# Side chains at the interface: a minibinder for a Roadblock/LAMTOR2 domain

Our target was a Roadblock/LAMTOR2 domain-containing protein from Actinomycetes.

Target sequence: MLVKHHAMNVAKTLRRDIPGIRRVMVARTDGLSFHDDAPDQDEGPAAVAAATVLAVGYQAVGAFTLGALQVTTVRGPDGCVVVYPIDARHLLTVVTDPNVNLVLLDRVAQRLAAELAKADEGTGGSLFP

Starting minibinder: MKTPKEERKERIKELMEEFRRRLKELEIKHGGGIDDIFAGLKNPAFANDVIALNLDILKRMAE

In silico complex, binder last:
């Protein structure tokens, strides 16, 4: 309940502040969803795909000596999938229109992910049970 | 009688259960008690196994 409320508020803030958001998902890397704007269809494939994209991102920043992974962005003609690590096992996935302001999105999403990770620490690490 | 849509939903559910089981097995294989998966992904052997698992599951979900 508490964890789902925080994830829902993150999605609400993103949609409020950034035009062109199509879907926000907060999930665990094993596919457990805490929030998904479009939960009806293919939620499992979406969660696995997001975790995979992030895992490859970790390999890439290592291979090019870029430090800690902050975000992975995959762009197609009809939009973007943007994946942020939150903490030990959680990720924030945002699906966007092609014309989204990615700089604004990155700034807002990085702040929200950090706030989620910090709130989890402040509650004794139980934000994502 | 099951429809193609219902069969796909059942297949996805079974694959997600398999995915979670195999991921736990990989965590155990690579030392067990991996509480921070992203820290574990810095280990190339673990990362390669996780990516291969994820890609296998995604391919089978698309079939």
């Amino acid at each position: 309940m508490l964890v789902k409320h925080h994830a829902m508020n993150v999605a609400k803030t993103l949609r409020r502040d950034i035009p062109g958001i199509r879907r926000v998902m907060v999930a665990r890397t094993d596919g457990l969803s805490f929030h998904d704007d479009a939960p009806d269809q293919d939620e499992g494939p979406a969660a696995v795909a997001a975790a995979t994209v992030l895992a490859v991102g970790y390999q890439a920043v290592g291979a090019f000596t870029l430090g800690a992974l902050q975000v992975t962005t995959v762009r197609g003609p009809d939009g973007c999938v943007v994946v942020y690590p939150i903490d030990a096992r959680h990720l924030l996935t945002v699906v966007t229109d092609p014309n989204v302001n990615l700089v604004l999105l990155d700034r807002v999403a990085q702040r929200l992910a950090a706030e989620l990770a910090k709130a989890d620490e402040g509650t004794g690490g139980s934000l994502f049970p | 009688m099951k429809t193609p849509k219902e069969e796909r939903k059942e297949r996805i559910k079974e694959l997600m259960e398999e995915f979670r089981r195999r991921l736990k097995e990989l965590e155990i294989k690579h030392g067990g008690g991996i509480d921070d998966i992203f820290a574990g992904l810095k280990n190339p052997a673990f990362a390669n196994d996780v990516i291969a698992l994820n890609l296998d599951i995604l391919k089978r979900m698309a079939e």

All structures and binding outcomes here were computed by a model, and none was measured.

## Helix 3, the loop and helix 1

We began with two changes to the binder, D36N and L58P. Asp36, in the loop, had rested against the target's Ala88, and Leu58, in helix 3, against its Pro45, Val48 and Ala49. This mutant was predicted to bind worse than the start, which remained our baseline. It could not be placed reliably on the target. Proline probably disrupted the helix, although the loop change may also have mattered.

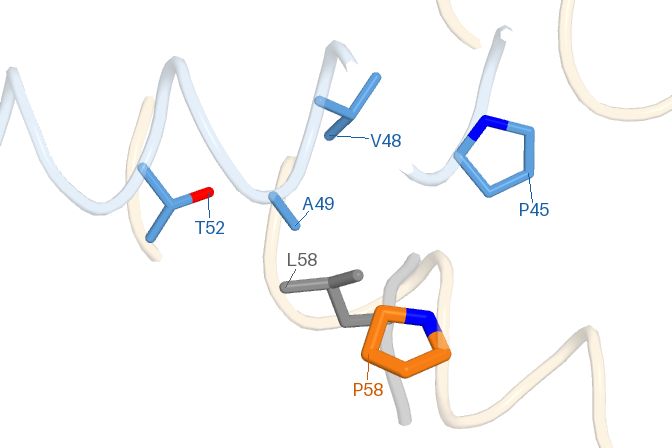
L58P is shown near target Pro45, Val48 and Ala49, with the old side chain gray, the new one orange and target residues blue. Dashes in these pictures mark polar contacts in a single prediction; some don't hold up in repeat predictions, and the text doesn't count them.

Next came D35V, at a loop aspartate that only grazed the target's Ala88 and Arg89. Predicted affinity was essentially unchanged, and the baseline stayed. Valine brushed the same residues just as lightly, suggesting that this side chain contributed little.

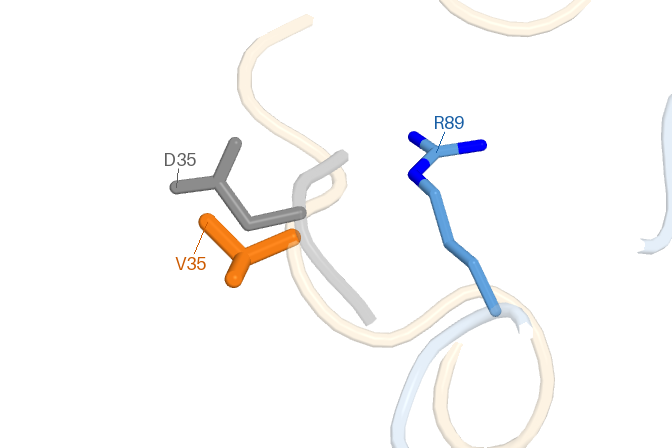
D35V is shown beside target Arg89.

In helix 1, F19W replaced a phenylalanine that lay against the target's Asp30 and Val48. The modelled interaction got stronger, and this mutant became the baseline. Tryptophan kept those partners and also reached target Ala51, so its larger ring probably filled the space more fully. Nearby, the binder's Ile57 and Met61 gained contact with target Val48, while its Met16 lost it.

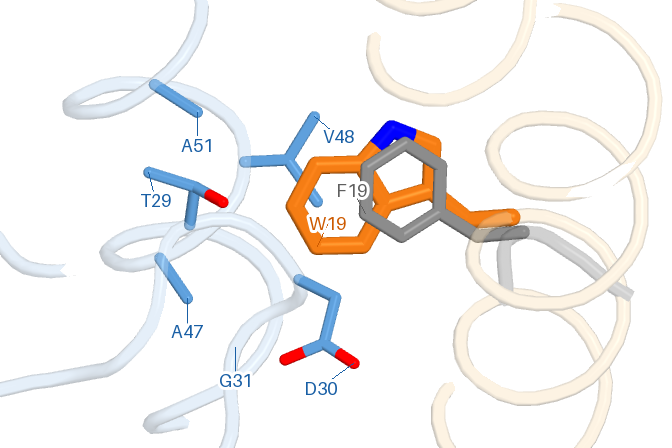
F19W is shown with target Asp30, Val48 and Ala51.

With Trp19 in place, L58T changed the leucine that now sat against the target's Val48 and Ala49. Predicted affinity decreased, so leucine stayed. Threonine hardly reached Val48, and was probably too short and polar to cover this hydrophobic patch.

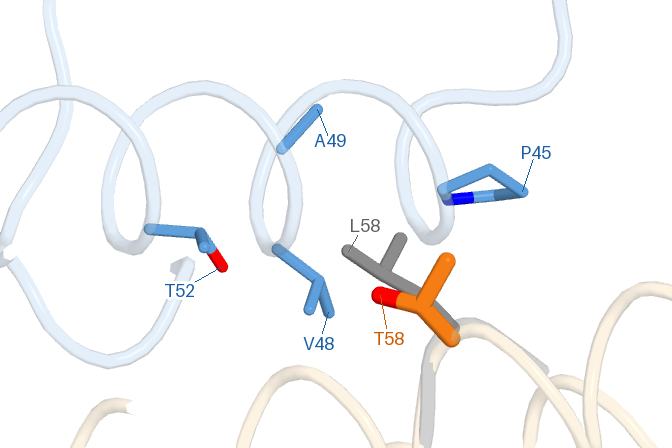
L58T is shown facing target Val48 and Ala49.

L58Y put a tyrosine in place of that same leucine, over target Val48 and Ala49. This mutant underperformed the baseline in silico and was set aside. The ring met the target's Pro45 and Val48 but not Ala49, and binder Ile57 lost contact with Val48. Its bulk may have disturbed the neighbouring packing.

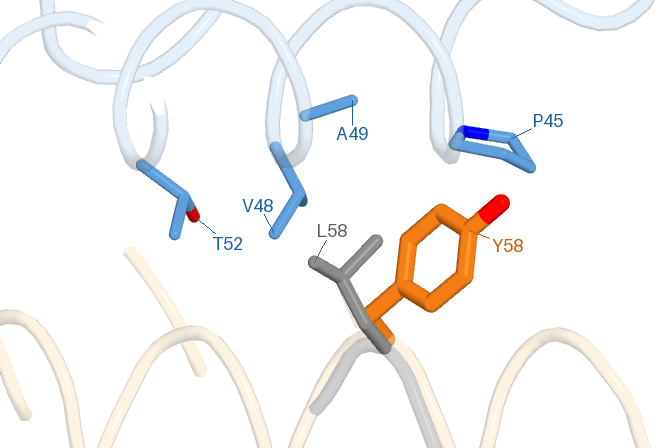
L58Y is shown with target Pro45, Val48 and Ala49.

Another mutant combined L23V and L58N. The binder's Leu23 had touched target Asp30, while Leu58 covered target Val48 and Ala49. The pair was predicted to impair binding severely, and neither change was kept. Val23 had no lasting target contact, and Asn58 retained only Val48. Lost hydrophobic packing was a likely cause, but we could not divide the cost between the sites.

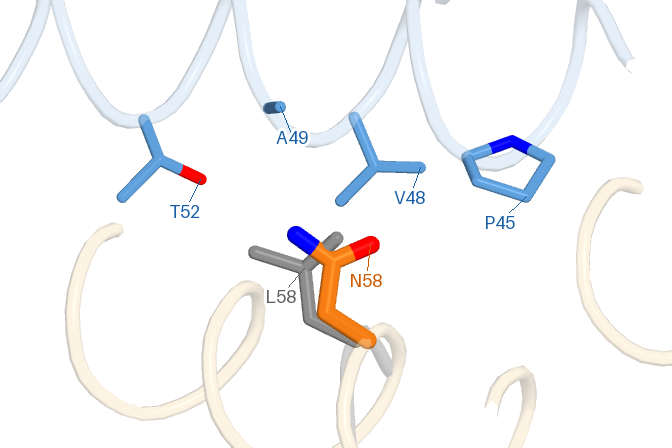
L58N is shown near target Val48 and Ala49.

What about L58F, with phenylalanine replacing the leucine on target Val48 and Ala49? The modelled interaction got much weaker, and the baseline held. Phenylalanine still touched both residues, so the contacts did not explain the drop. Perhaps a flat, rigid ring fitted this helical surface less comfortably than a branched chain.

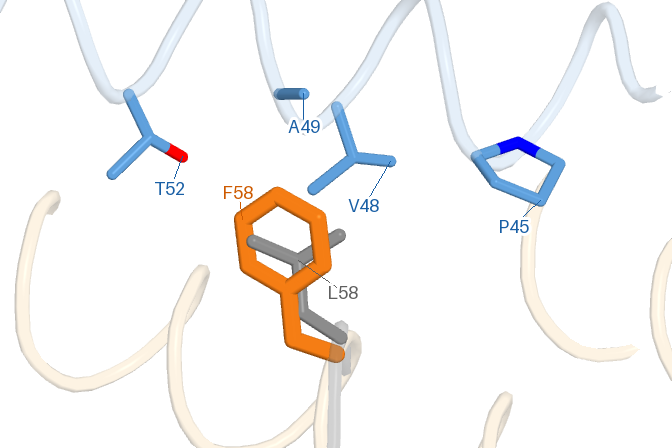
L58F is shown against target Val48 and Ala49.

## Helix 2 and helix 1

In helix 2, I37E and L41N came together. Ile37 had made a backbone-to-backbone hydrogen bond with target Ala88. Leu41 had leaned on target Ala55 and Tyr58, with its backbone hydrogen-bonded to Gln59. The mutant was predicted to bind worse and was dropped. Glu37 found no steady partner, Asn41 kept only Tyr58, and binder Phe38 lost the target's Thr29, Leu54 and Tyr58. Together, the polar replacements appeared to loosen this helix's packing.

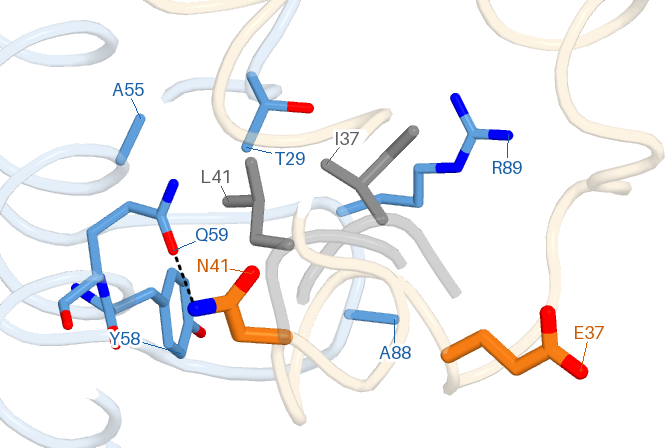
I37E and L41N are shown with target Ala55, Tyr58, Gln59 and Ala88.

Back in helix 1, W19Y replaced the tryptophan spanning target Asp30, Val48 and Ala51. Predicted affinity decreased, and Trp19 was retained. Tyrosine added a hydrogen bond to the backbone of target Thr29 but missed Ala51, and the binder's Ile57 and Met61 came away from Val48. The new bond apparently did not repay the lost packing.

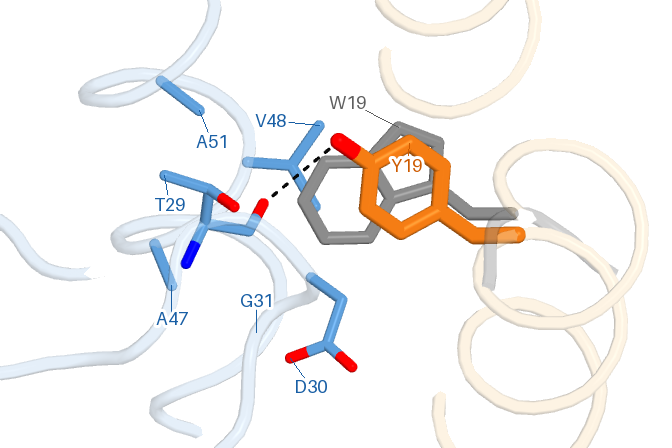
W19Y is shown among target Thr29, Asp30, Val48 and Ala51.

## Helix 2 and the loop leading into it

F38H changed a phenylalanine surrounded by the target's Thr29, Leu54, Tyr58, Pro85, Asp87, Ala88 and His90. It was predicted to improve binding and joined Trp19 in the baseline. Histidine still nestled against Leu54, Tyr58, Pro85 and Ala88, while hydrogen-bonding to Tyr58 and to the backbones of Asp87 and His90. A compact ring with nitrogen atoms probably suited this pocket because it could satisfy polar groups that phenylalanine could only cover.

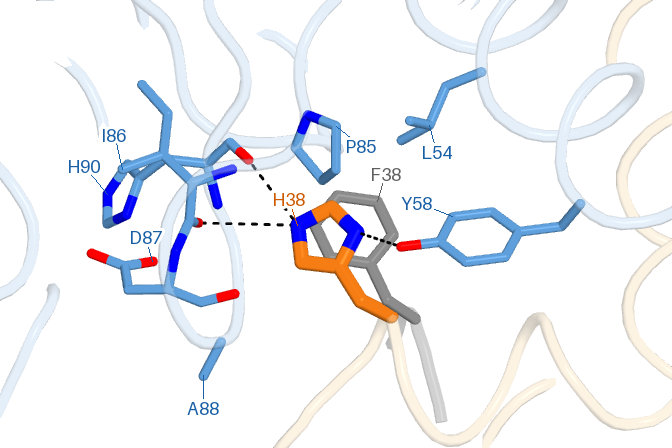
F38H is shown with target Tyr58, Pro85, Asp87 and His90.

On this baseline, D35V again replaced the aspartate skimming target Ala88 and Arg89. The mutant performed about equally in silico and was not kept. Val35 made a backbone hydrogen bond to Arg89, but such a bond needs no particular side chain and seemed to add little.

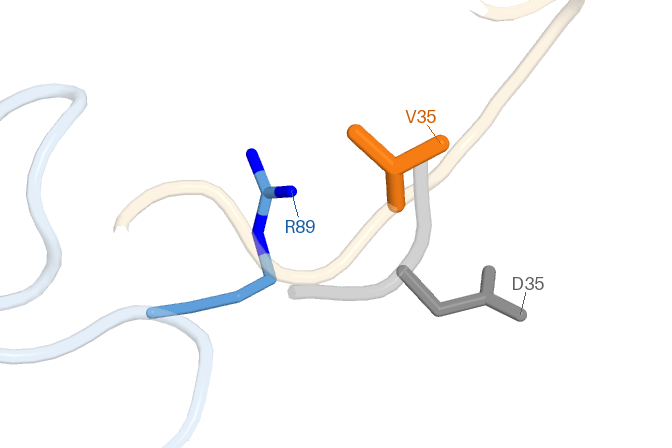
D35V is shown next to target Arg89.

W19I and H38V then changed two rings at once. Trp19 had been touching target Asp30, Gly31, Val48 and Ala51, and His38 had been hydrogen-bonded in the pocket beside target Tyr58. Predicted affinity decreased sharply, so both rings stayed. No reliable bound arrangement emerged. The smaller, beta-branched side chains plausibly left both sites underfilled, though their separate effects were unknown.

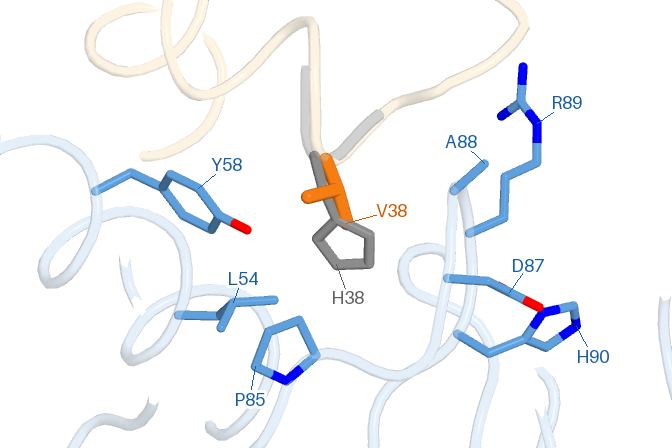
H38V is shown near target Tyr58, Pro85, Asp87 and His90.

The next mutant paired D36M with H38Y. Asp36 had rested on target Ala88, while His38 bonded to target Tyr58, Asp87 and His90. The modelled interaction got weaker, and the pair was discarded. Met36 lay against target Thr29, while the binder's Tyr38 merely brushed Ala88, without histidine's hydrogen bonds. Tyrosine may have been too long for the pocket, but the loop change could also have contributed.

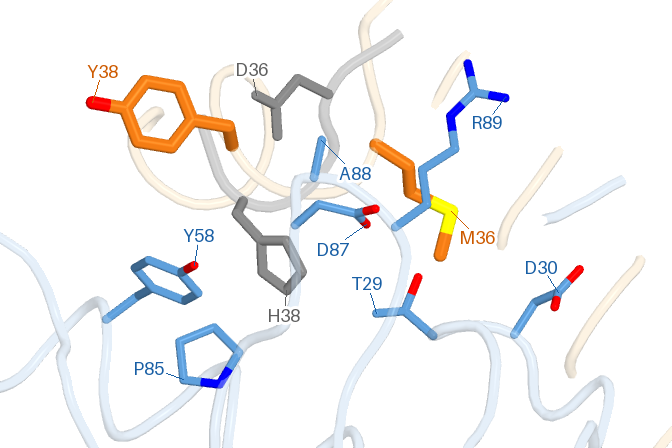
D36M and H38Y are shown with target Thr29, Tyr58, Asp87 and Ala88.

Then D35V appeared alongside G40A. Asp35 had only light contact with target Ala88 and Arg89, and Gly40, in helix 2, had no consistent target contact. This mutant outperformed the baseline in silico, and both changes were carried forward. Neither new side chain gained a partner. Elsewhere, binder Leu41 and Ala47 regained contact with target Gln59, while contacts with target Leu54 and Asp87 were lost, leaving no clear explanation at the interface. Since D35V alone had been neutral, the gain probably came from G40A or the combination. Alanine favors a helix more than glycine does and may have steadied helix 2.

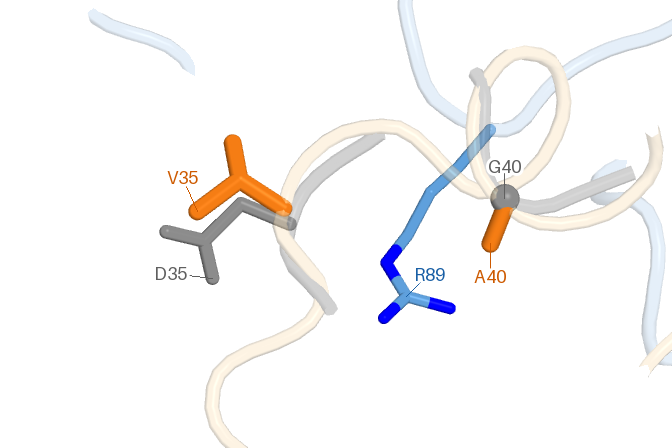
D35V and G40A are shown with target Arg89.

Next door in the loop, D36L replaced the aspartate lying on target Ala88. The mutant was predicted to bind far worse, and Asp36 stayed. Leucine only skimmed target Arg89, and hydrogen bonds disappeared between binder His38 and target His90, and between binder Leu41 and target Gln59. Aspartate often caps the start of a helix, so it may have been holding helix 2 in position.

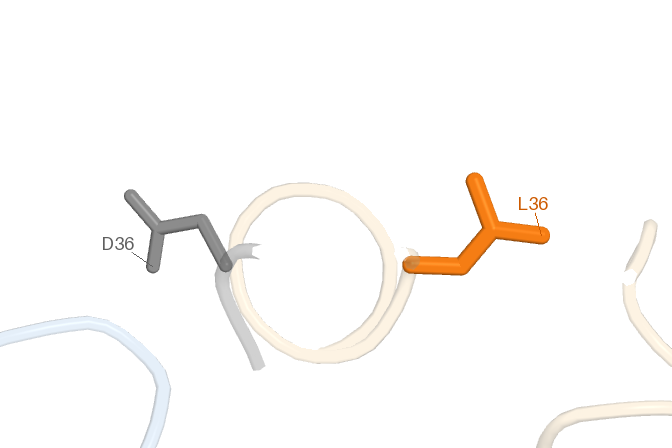
D36L is shown with the old binder laid onto the new pose and no target residue close enough to draw.

## Across the three helices

H38F and M61L were tested together. His38 had hydrogen-bonded to target Tyr58 and the His90 backbone, while Met61, in helix 3, touched target Gly44, Pro45 and Val48. These changes were predicted to impair binding and were not adopted. Phe38 made broad contact with the pocket but lacked the hydrogen bonds, and Leu61 reached only Pro45. That agreed with the earlier preference for histidine, although losing methionine's reach may have cost something too.

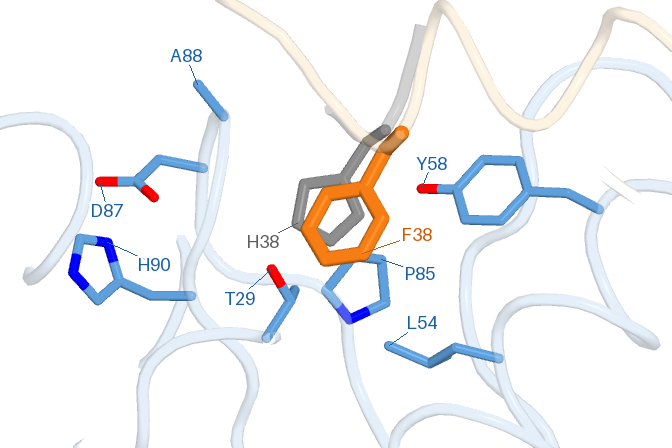
H38F is shown among target Leu54, Tyr58, Pro85 and His90.

E17I changed a helix 1 glutamate that had no regular partner on the target. Predicted affinity stayed about level, so the baseline was kept. Isoleucine made no steady contact either, which probably explained the indifference, despite some shifts around binder His38 and Leu41.

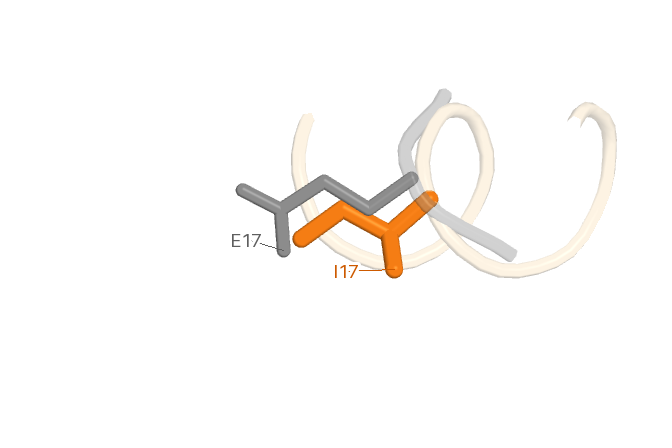
E17I is shown with no target residue near enough to draw.

In helix 2, I37N was combined with L41K. Ile37 had touched target Thr29 and Arg89 and shared a backbone hydrogen bond with Ala88. Leu41 had met target Ala55 and Tyr58 and bonded through its backbone to Gln59. This mutant underperformed by a wide margin in silico, leaving the baseline in place. Asn37 now lay against target Tyr58 and Ala68 and hydrogen-bonded to the Leu69 backbone. Lys41 had no stable contact, and binder His38 lost its hold on Tyr58. Removing both hydrophobic side chains seemed to have let this segment slide out of its site.

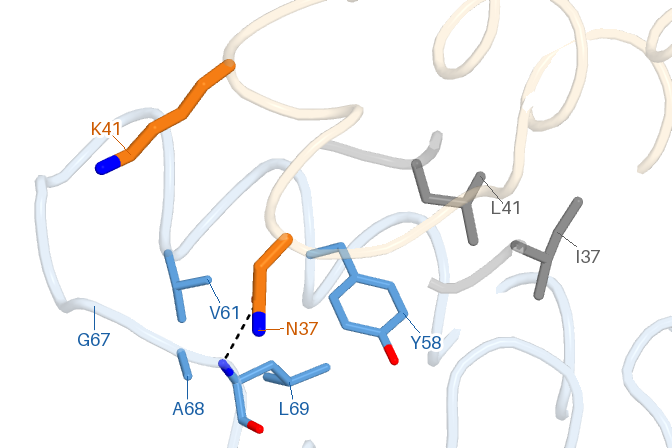
I37N and L41K are shown near target Tyr58, Ala68 and Leu69, with the old binder laid onto the new pose.

## The whole interface

The best design overall carried F19W, D35V, F38H and G40A. It was predicted to bind far better than the start, and its interface was modelled with confidence.

Final minibinder: MKTPKEERKERIKELMEEWRRRLKELEIKHGGGIVDIHAALKNPAFANDVIALNLDILKRMAE

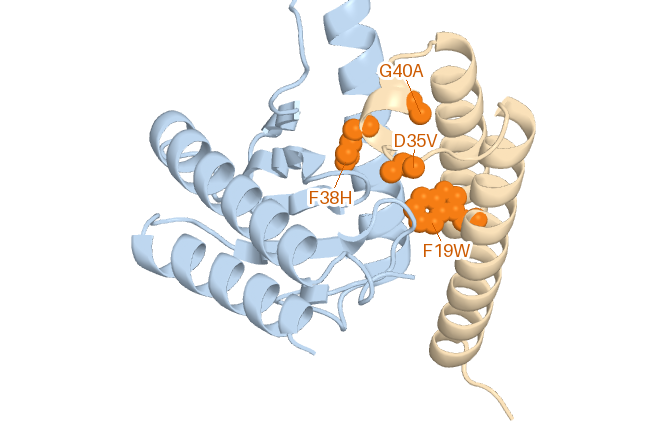
The final complex is shown with the target pale blue, the binder pale orange and side chains that differ from the start as orange spheres.

So what did this target want from a binder? Around its Val48, the predictions favored a broad tryptophan ring at binder position 19 and leucine at 58. In the pocket between target Tyr58 and His90, they favored histidine at 38, combining compact packing with hydrogen bonds. They also favored keeping Asp36, hydrophobic Ile37 and Leu41, and Met61, although the evidence for the last three came only from paired changes. Alanine at 40, alongside Val35, probably helped through helix stability. Salt bridges from binder Arg8 and Glu27 to target Asp42 and Arg89, respectively, were present but never tested.

For predicted affinity, the things to avoid were small polar or aromatic residues at binder position 58, smaller side chains at 19, leucine at 36, and polar replacements at 37 and 41 together.